The target is a YbjN domain-containing protein from Bacteroidota.

Target sequence: MKSLRLLSTLIAVVLGISSYDANAQNWSESRLQEMYLGYLEDQGIEGWIDSDGDVQFTYNDRNYFVEVNEDDNEFFRVVLFNIWPIESQSEAVQVAFAVDEVNRQAKVAKAYTQNDNVWIACELFVGHPEDFKPVFDRCLTAIDAAIDTFVAEM

Starting minibinder sequence: MTLAELIMATLNGYTDKKEFVENIIEFLAENGIESGISDEMTDEELRKKLKELFVEYAERQDQ

The predicted pose of the binder on its target:
Amino acid sequence: MKSLRLLSTLIAVVLGISSYDANAQNWSESRLQEMYLGYLEDQGIEGWIDSDGDVQFTYNDRNYFVEVNEDDNEFFRVVLFNIWPIESQSEAVQVAFAVDEVNRQAKVAKAYTQNDNVWIACELFVGHPEDFKPVFDRCLTAIDAAIDTFVAEM
Amino acid sequence: MTLAELIMATLNGYTDKKEFVENIIEFLAENGIESGISDEMTDEELRKKLKELFVEYAERQDQ
């Protein structure tokens, strides 16, 4: 009798935990925004909500945003945007090769072109909306390394 | 072929390296650029050289 009760209790706990986590992560846009702003404040970084509902911040004289995804609470994305304006065809060729070199070397960060400019993102799947916090500094470090690679290829 | 298409083929890979190199040689020669490439170059050597050549081509067009 003891082994059957223990097995039933263990199964119920496992199923209950999985069920809650799989469906209960439904943070609203405002809750995500407040959480990102609070985290940045805890790091000594002033953030603000932009017109797209994302959380922007300036760090080491560079402009970032944290994407706010109320439709996918298990996705985290921080973006360094507009790092290199593309103003000629020869510059576009250099950028294409530099972006490719970043993406060949980087583990987590990716570089791409958008709006005649270069952007670098760190994108992660997380199990919970707050799970980026232990690796946020590594994301910024990865973006810094990607910038160094990009500039060296230009 | 456009410059953009040639860059995409360089970066994303080619099915037939010999044919790709021949096509690049012809494209550049028609535009007055002596390429100095061959299919005996390693993929990394070719990639580095093609970057230089495509920048040179694009600089001429930027005039």

All structures and effects are computed rather than measured, with each outcome reflecting how a model rates the predicted interface.

The first mutant of the binder, Leu3Gln+Ile7Thr, is predicted to impair binding severely relative to the starting template. In the binder's first helix, Ile7 rests against target Val93 and Phe97, while Leu3 only grazes target Gln89 and Val93. The mutant has no reliable bound structure, plausibly because the smaller, polar threonine covers this hydrophobic patch poorly.

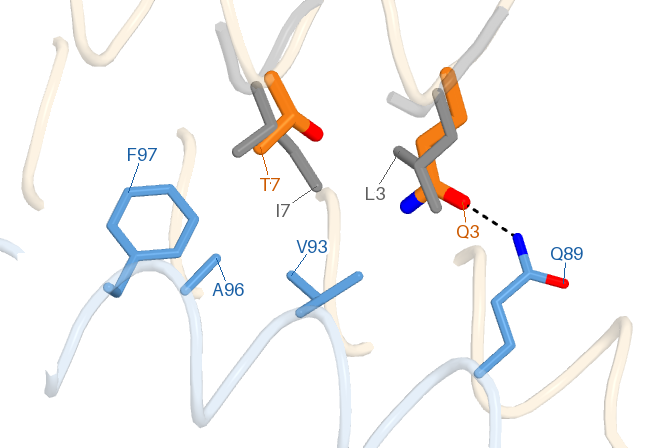
Ile7Thr and Leu3Gln, with old side chains in gray, new ones in orange, and target Gln89, Val93, Ala96 and Phe97 in blue. The close-ups each come from a single predicted structure, whose polar contacts are dashed; the text follows the consensus of the predictions, so the two can differ.

With Leu11Tyr+Lys51Arg, predicted binding is much weaker. In the template, Leu11 lies against target Phe97 and Asp100. Binder Lys51 also meets Phe97, and holds target Glu153 through a salt bridge and a hydrogen bond to its backbone. Both replacements are larger and may crowd the phenylalanine, but the modelled complex is too uncertain to show this.

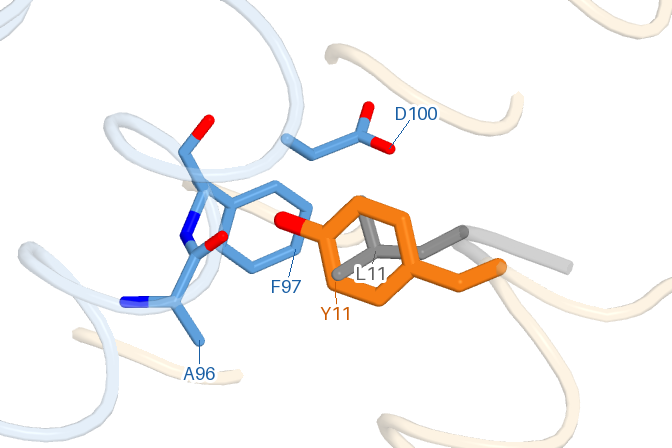
Leu11Tyr beside target Ala96, Phe97 and Asp100.

Leu11Met+Ala58Leu underperforms badly in silico and cannot be placed reliably on the target. Methionine keeps position 11 hydrophobic but is more flexible than leucine. Ala58, in the binder's third helix, fits against target Gln89 and Ser90, where a leucine may lack room. Either substitution could be responsible.

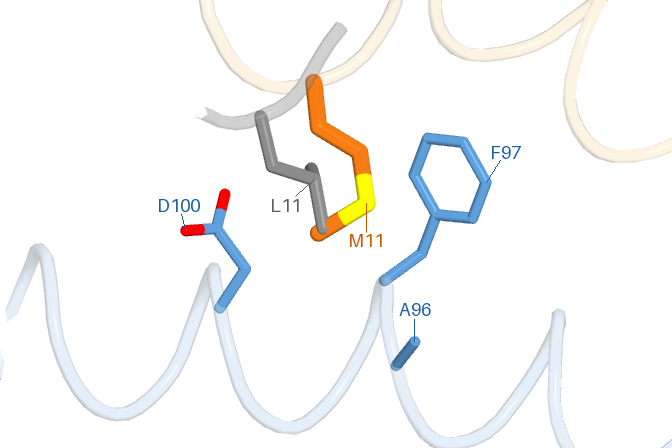
Leu11Met with target Ala96, Phe97 and Asp100.

For Leu3Ile+Leu50Glu, predicted affinity is far lower, and no convincing complex emerges. Both original leucines are marginal to the interface, with binder Leu50 just brushing target Phe97, so lost contacts explain little. A charge at position 50 may instead be costly beside the aromatic ring, or may disturb the binder's own packing.

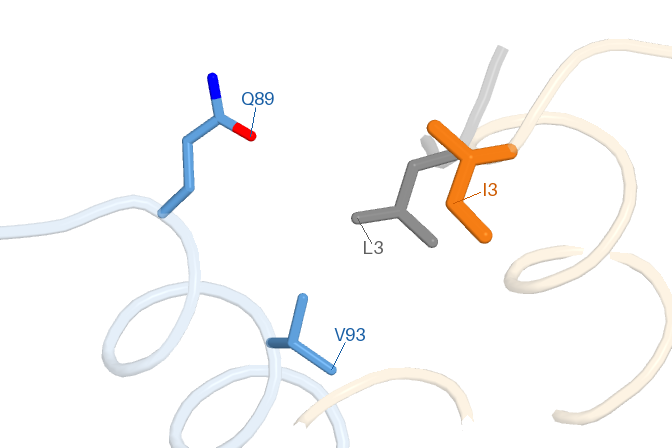
Leu3Ile near target Gln89 and Val93.

Ile7Phe+Glu44Trp is expected to reduce affinity sharply. A rigid ring replaces the isoleucine that fits against target Val93 and Phe97, and tryptophan cannot reproduce the salt bridge from binder Glu44 to target Arg104. Crowding and lost charge pairing are both reasonable suspects, though there is no dependable structure to inspect.

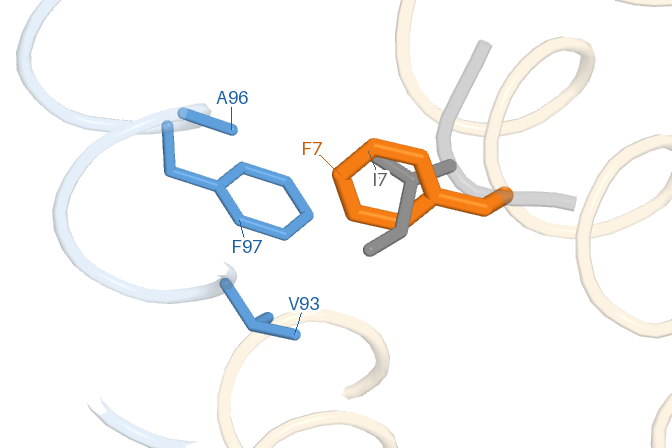
Ile7Phe alongside target Val93, Ala96 and Phe97.

Ile7Leu+Glu59Gln leaves predicted binding essentially unchanged. Binder Leu7 keeps the contact with target Phe97 but gives up Val93, while binder Gln59 settles against target Ser90, which the glutamate hardly reached. Binder Arg47 also gains contact with Phe97. These small gains and losses may cancel, and the starting design remains the template.

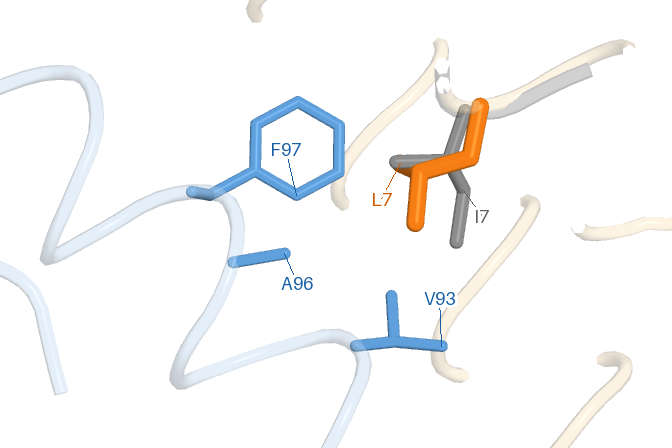
Ile7Leu with target Val93, Ala96 and Phe97.

Glu44Pro+Ala58Leu is predicted to impair binding greatly, leaving the binder's placement unresolved. Proline removes the charge that pairs with target Arg104 and constrains the backbone of the third helix. Leucine again adds bulk next to target Gln89 and Ser90. Both mutants carrying Ala58Leu fare poorly, which suggests a tight space without proving it.

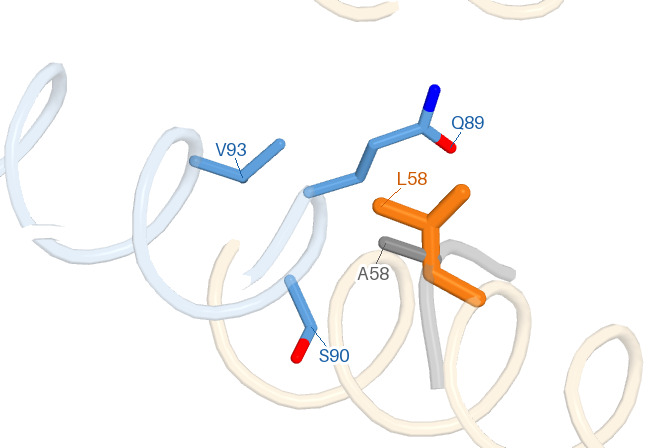
Ala58Leu beside target Gln89, Ser90 and Val93.

Predicted binding is also far weaker for Leu3Gln+Ile7Tyr, which yields no trustworthy complex. Given the results with threonine, phenylalanine and leucine, the surface formed by target Val93 and Phe97 seems to prefer a medium-sized aliphatic partner at binder position 7. However, Leu3Gln accompanies both threonine and tyrosine and may share the blame.

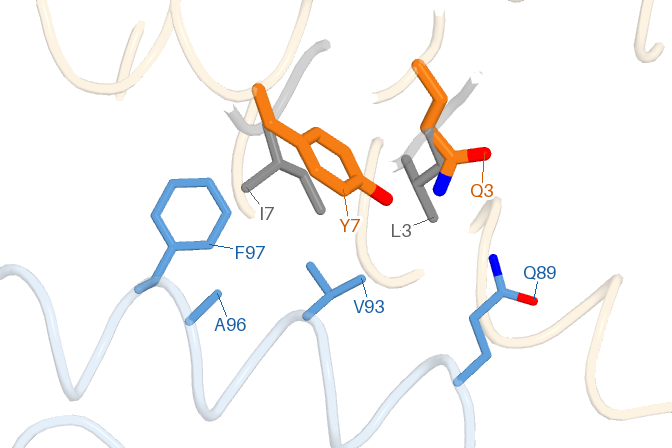
Ile7Tyr and Leu3Gln with target Gln89, Val93, Ala96 and Phe97.

Leu50Arg+Asp62Ala underperforms by a wide margin in silico, and its binding mode is uncertain. The template's Asp62 hydrogen bonds to the backbone of target Gln89 and Ser90 and to the Ser90 side chain, which alanine's methyl group cannot do. Arginine may add to the damage by putting a charge at the binder's hydrophobic position 50.

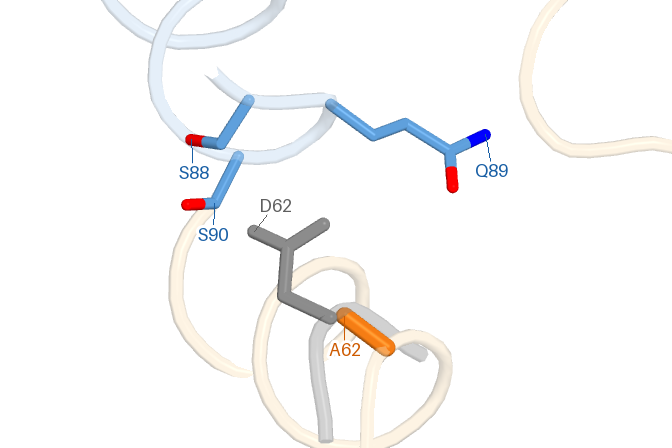
Asp62Ala near target Ser88, Gln89 and Ser90.

With Leu50Met+Lys51Arg, predicted affinity is much lower. Binder Met50 makes no lasting contact with the target. Binder Arg51 still lies against target Phe97 and hydrogen bonds to the backbone of Glu153, but the salt bridge to that glutamate disappears. Keeping a charge thus need not keep its pairing, although these modest contact changes do not fully explain so large a drop.

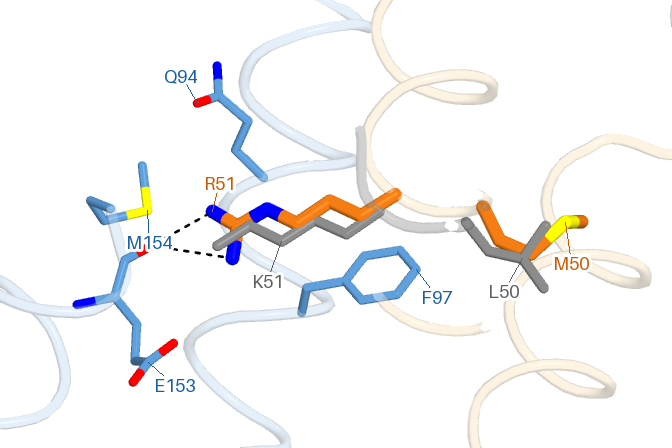
Lys51Arg and Leu50Met with target Gln94, Phe97, Glu153 and Met154.

Glu44Asp+Arg47Tyr is expected to reduce affinity. The shorter Asp44 no longer pairs with target Arg104, and Tyr47 exchanges the arginine's salt bridges to target Asp100 and Glu101 for contact with Phe97. New contacts from binder Glu59 to target Ser90 and from binder Asp62 to target Ser88 apparently do not compensate for the lost charge network. The template is still the starting design.

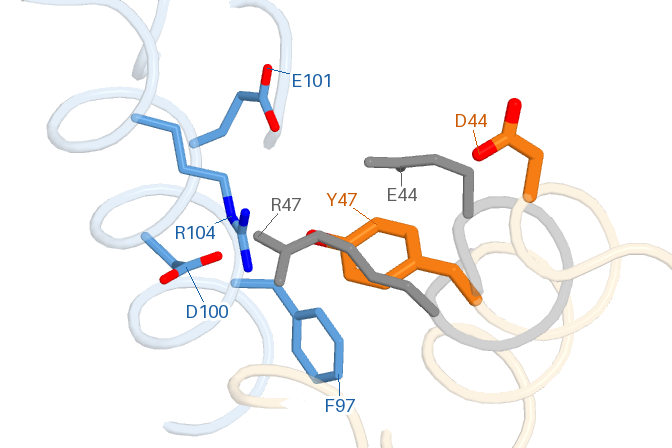
Arg47Tyr and Glu44Asp with target Phe97, Asp100, Glu101 and Arg104.

Thr10Val+Asp62Glu is predicted to improve binding and becomes the new template. Valine touches target Phe97 as threonine did, but offers a methyl in place of a hydroxyl, probably a better match for the ring. Binder Glu62 preserves the hydrogen bonds to target Gln89 and Ser90, though it no longer packs against Gln89. Elsewhere, binder Arg47 gains contact with Phe97, and binder Lys51 loses its salt bridge to target Glu153, so that bridge appears dispensable here. Neither substitution can be credited alone.

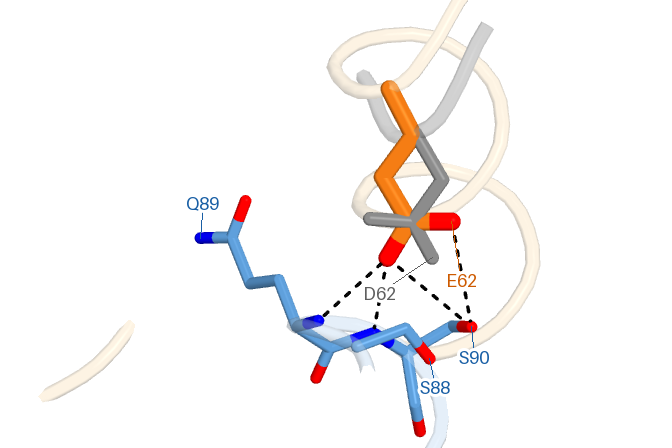
Asp62Glu beside target Ser88, Gln89 and Ser90.

Ile24Ala+Val55Ile outperforms this template in silico, and both substitutions are carried forward. Position 24, in the binder's second helix, has no persistent target contact before or after. Binder Ile55 meets target Val93 and Gln94 just as valine did, and its extra carbon may fill the space more snugly. The salt bridge between binder Lys51 and target Glu153 also returns. An indirect contribution from Ala24 cannot be excluded.

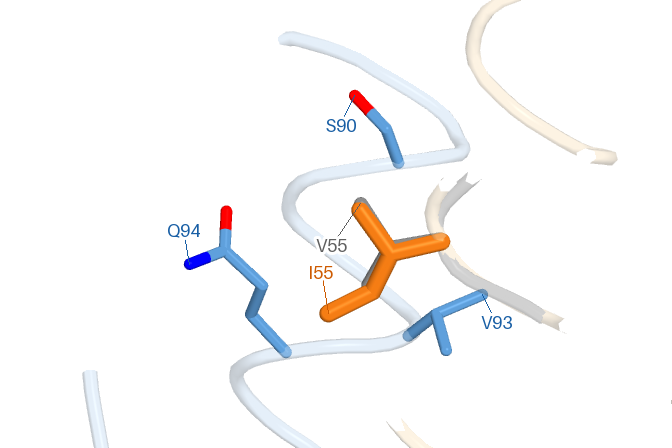
Val55Ile with target Ser90, Val93 and Gln94.

On the updated template, Glu44Leu+Glu59Asp makes predicted binding much weaker. Leucine forfeits the salt bridge to target Arg104, while binder Arg47 loses its packing against that residue and binder Leu11 loses target Ala96. Binder Asp59 gains a hydrogen bond to target Ser90, but binder Glu62 loses its own to that side chain, despite new packing against target Ser88 and Gln89. The exchange at Ser90 seems to offer little against the losses around Arg104.

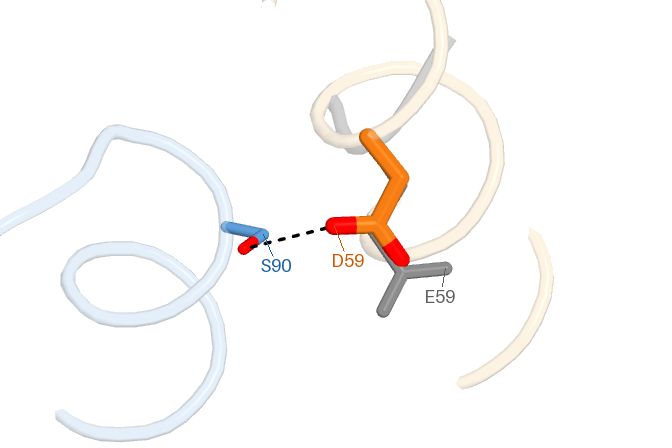
Glu59Asp next to target Ser90.

Predicted affinity is lower for Leu11Ile+Glu44Gln, so the template stays. Binder Ile11 retains target Ala96 and Asp100 but misses Phe97, perhaps because it branches closer to the backbone than leucine. The neutral Gln44 fails to hold target Arg104 despite having glutamate's length, suggesting that charge matters there as well as reach.

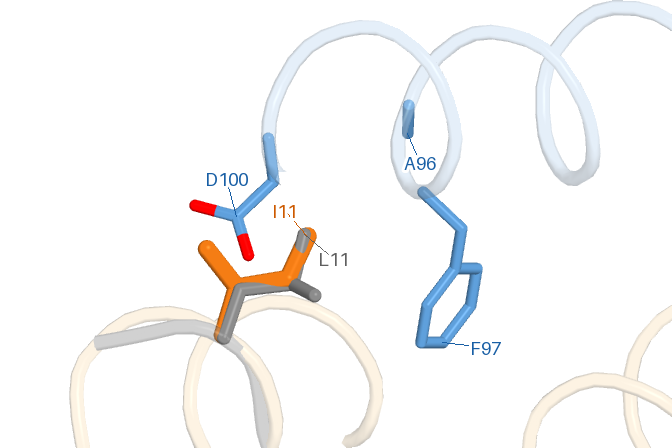
Leu11Ile alongside target Ala96, Phe97 and Asp100.

Ile55Thr+Glu62Leu is expected to reduce affinity greatly and is not kept. Binder Thr55 holds on to target Gln94 but loses the hydrophobic Val93. Binder Leu62 merely skims target Ser88, and the hydrogen bonds to Gln89 and Ser90 vanish. A new hydrogen bond from binder Arg47 to the backbone of target Phe97 appears insufficient to offset these losses.

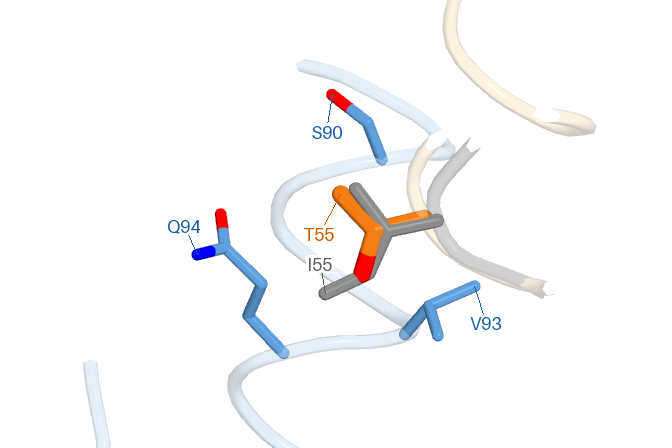
Ile55Thr with target Ser90, Val93 and Gln94.

The best design overall carries Thr10Val+Ile24Ala+Val55Ile+Asp62Glu. Its interface is modelled with confidence, and its predicted binding is far stronger than that of the starting design.

Final sequence: MTLAELIMAVLNGYTDKKEFVENAIEFLAENGIESGISDEMTDEELRKKLKELFIEYAERQEQ

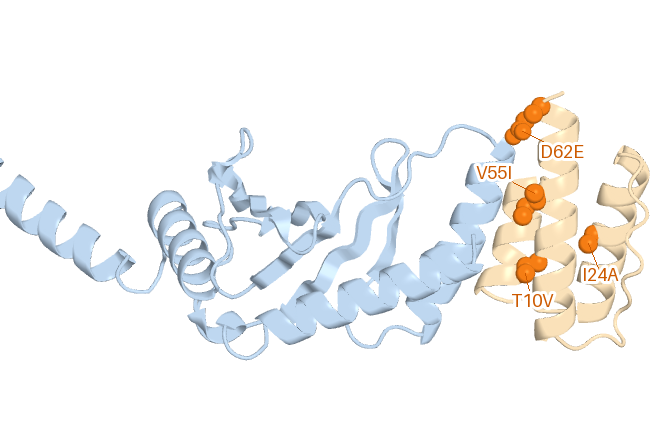
The whole final complex, with the target in pale blue, the binder in pale orange and the side chains that differ from the start as orange spheres.

Against this target, the predictions favor close nonpolar packing around Phe97 and Val93. The binder supplies it with isoleucine or possibly leucine at position 7, valine at 10, leucine at 11, phenylalanine at 54 and isoleucine at 55. Beside this patch, they favor matched charges of suitable length: binder Glu44 for target Arg104, binder Arg47 for target Asp100 and Glu101, and binder Lys51 for target Glu153. Near target Gln89 and Ser90, they favor a small residue at binder position 58 and a hydrogen-bonding carboxylate at 62.

The predictions disfavor aromatic or small polar residues at binder position 7, replacement of Leu11, a charge at 50, arginine at 51, threonine at 55, bulk at 58, and loss of the polar partnerships at 44, 47 and 62. Because every mutant carries a pair of substitutions, each of these single-position preferences remains an inference.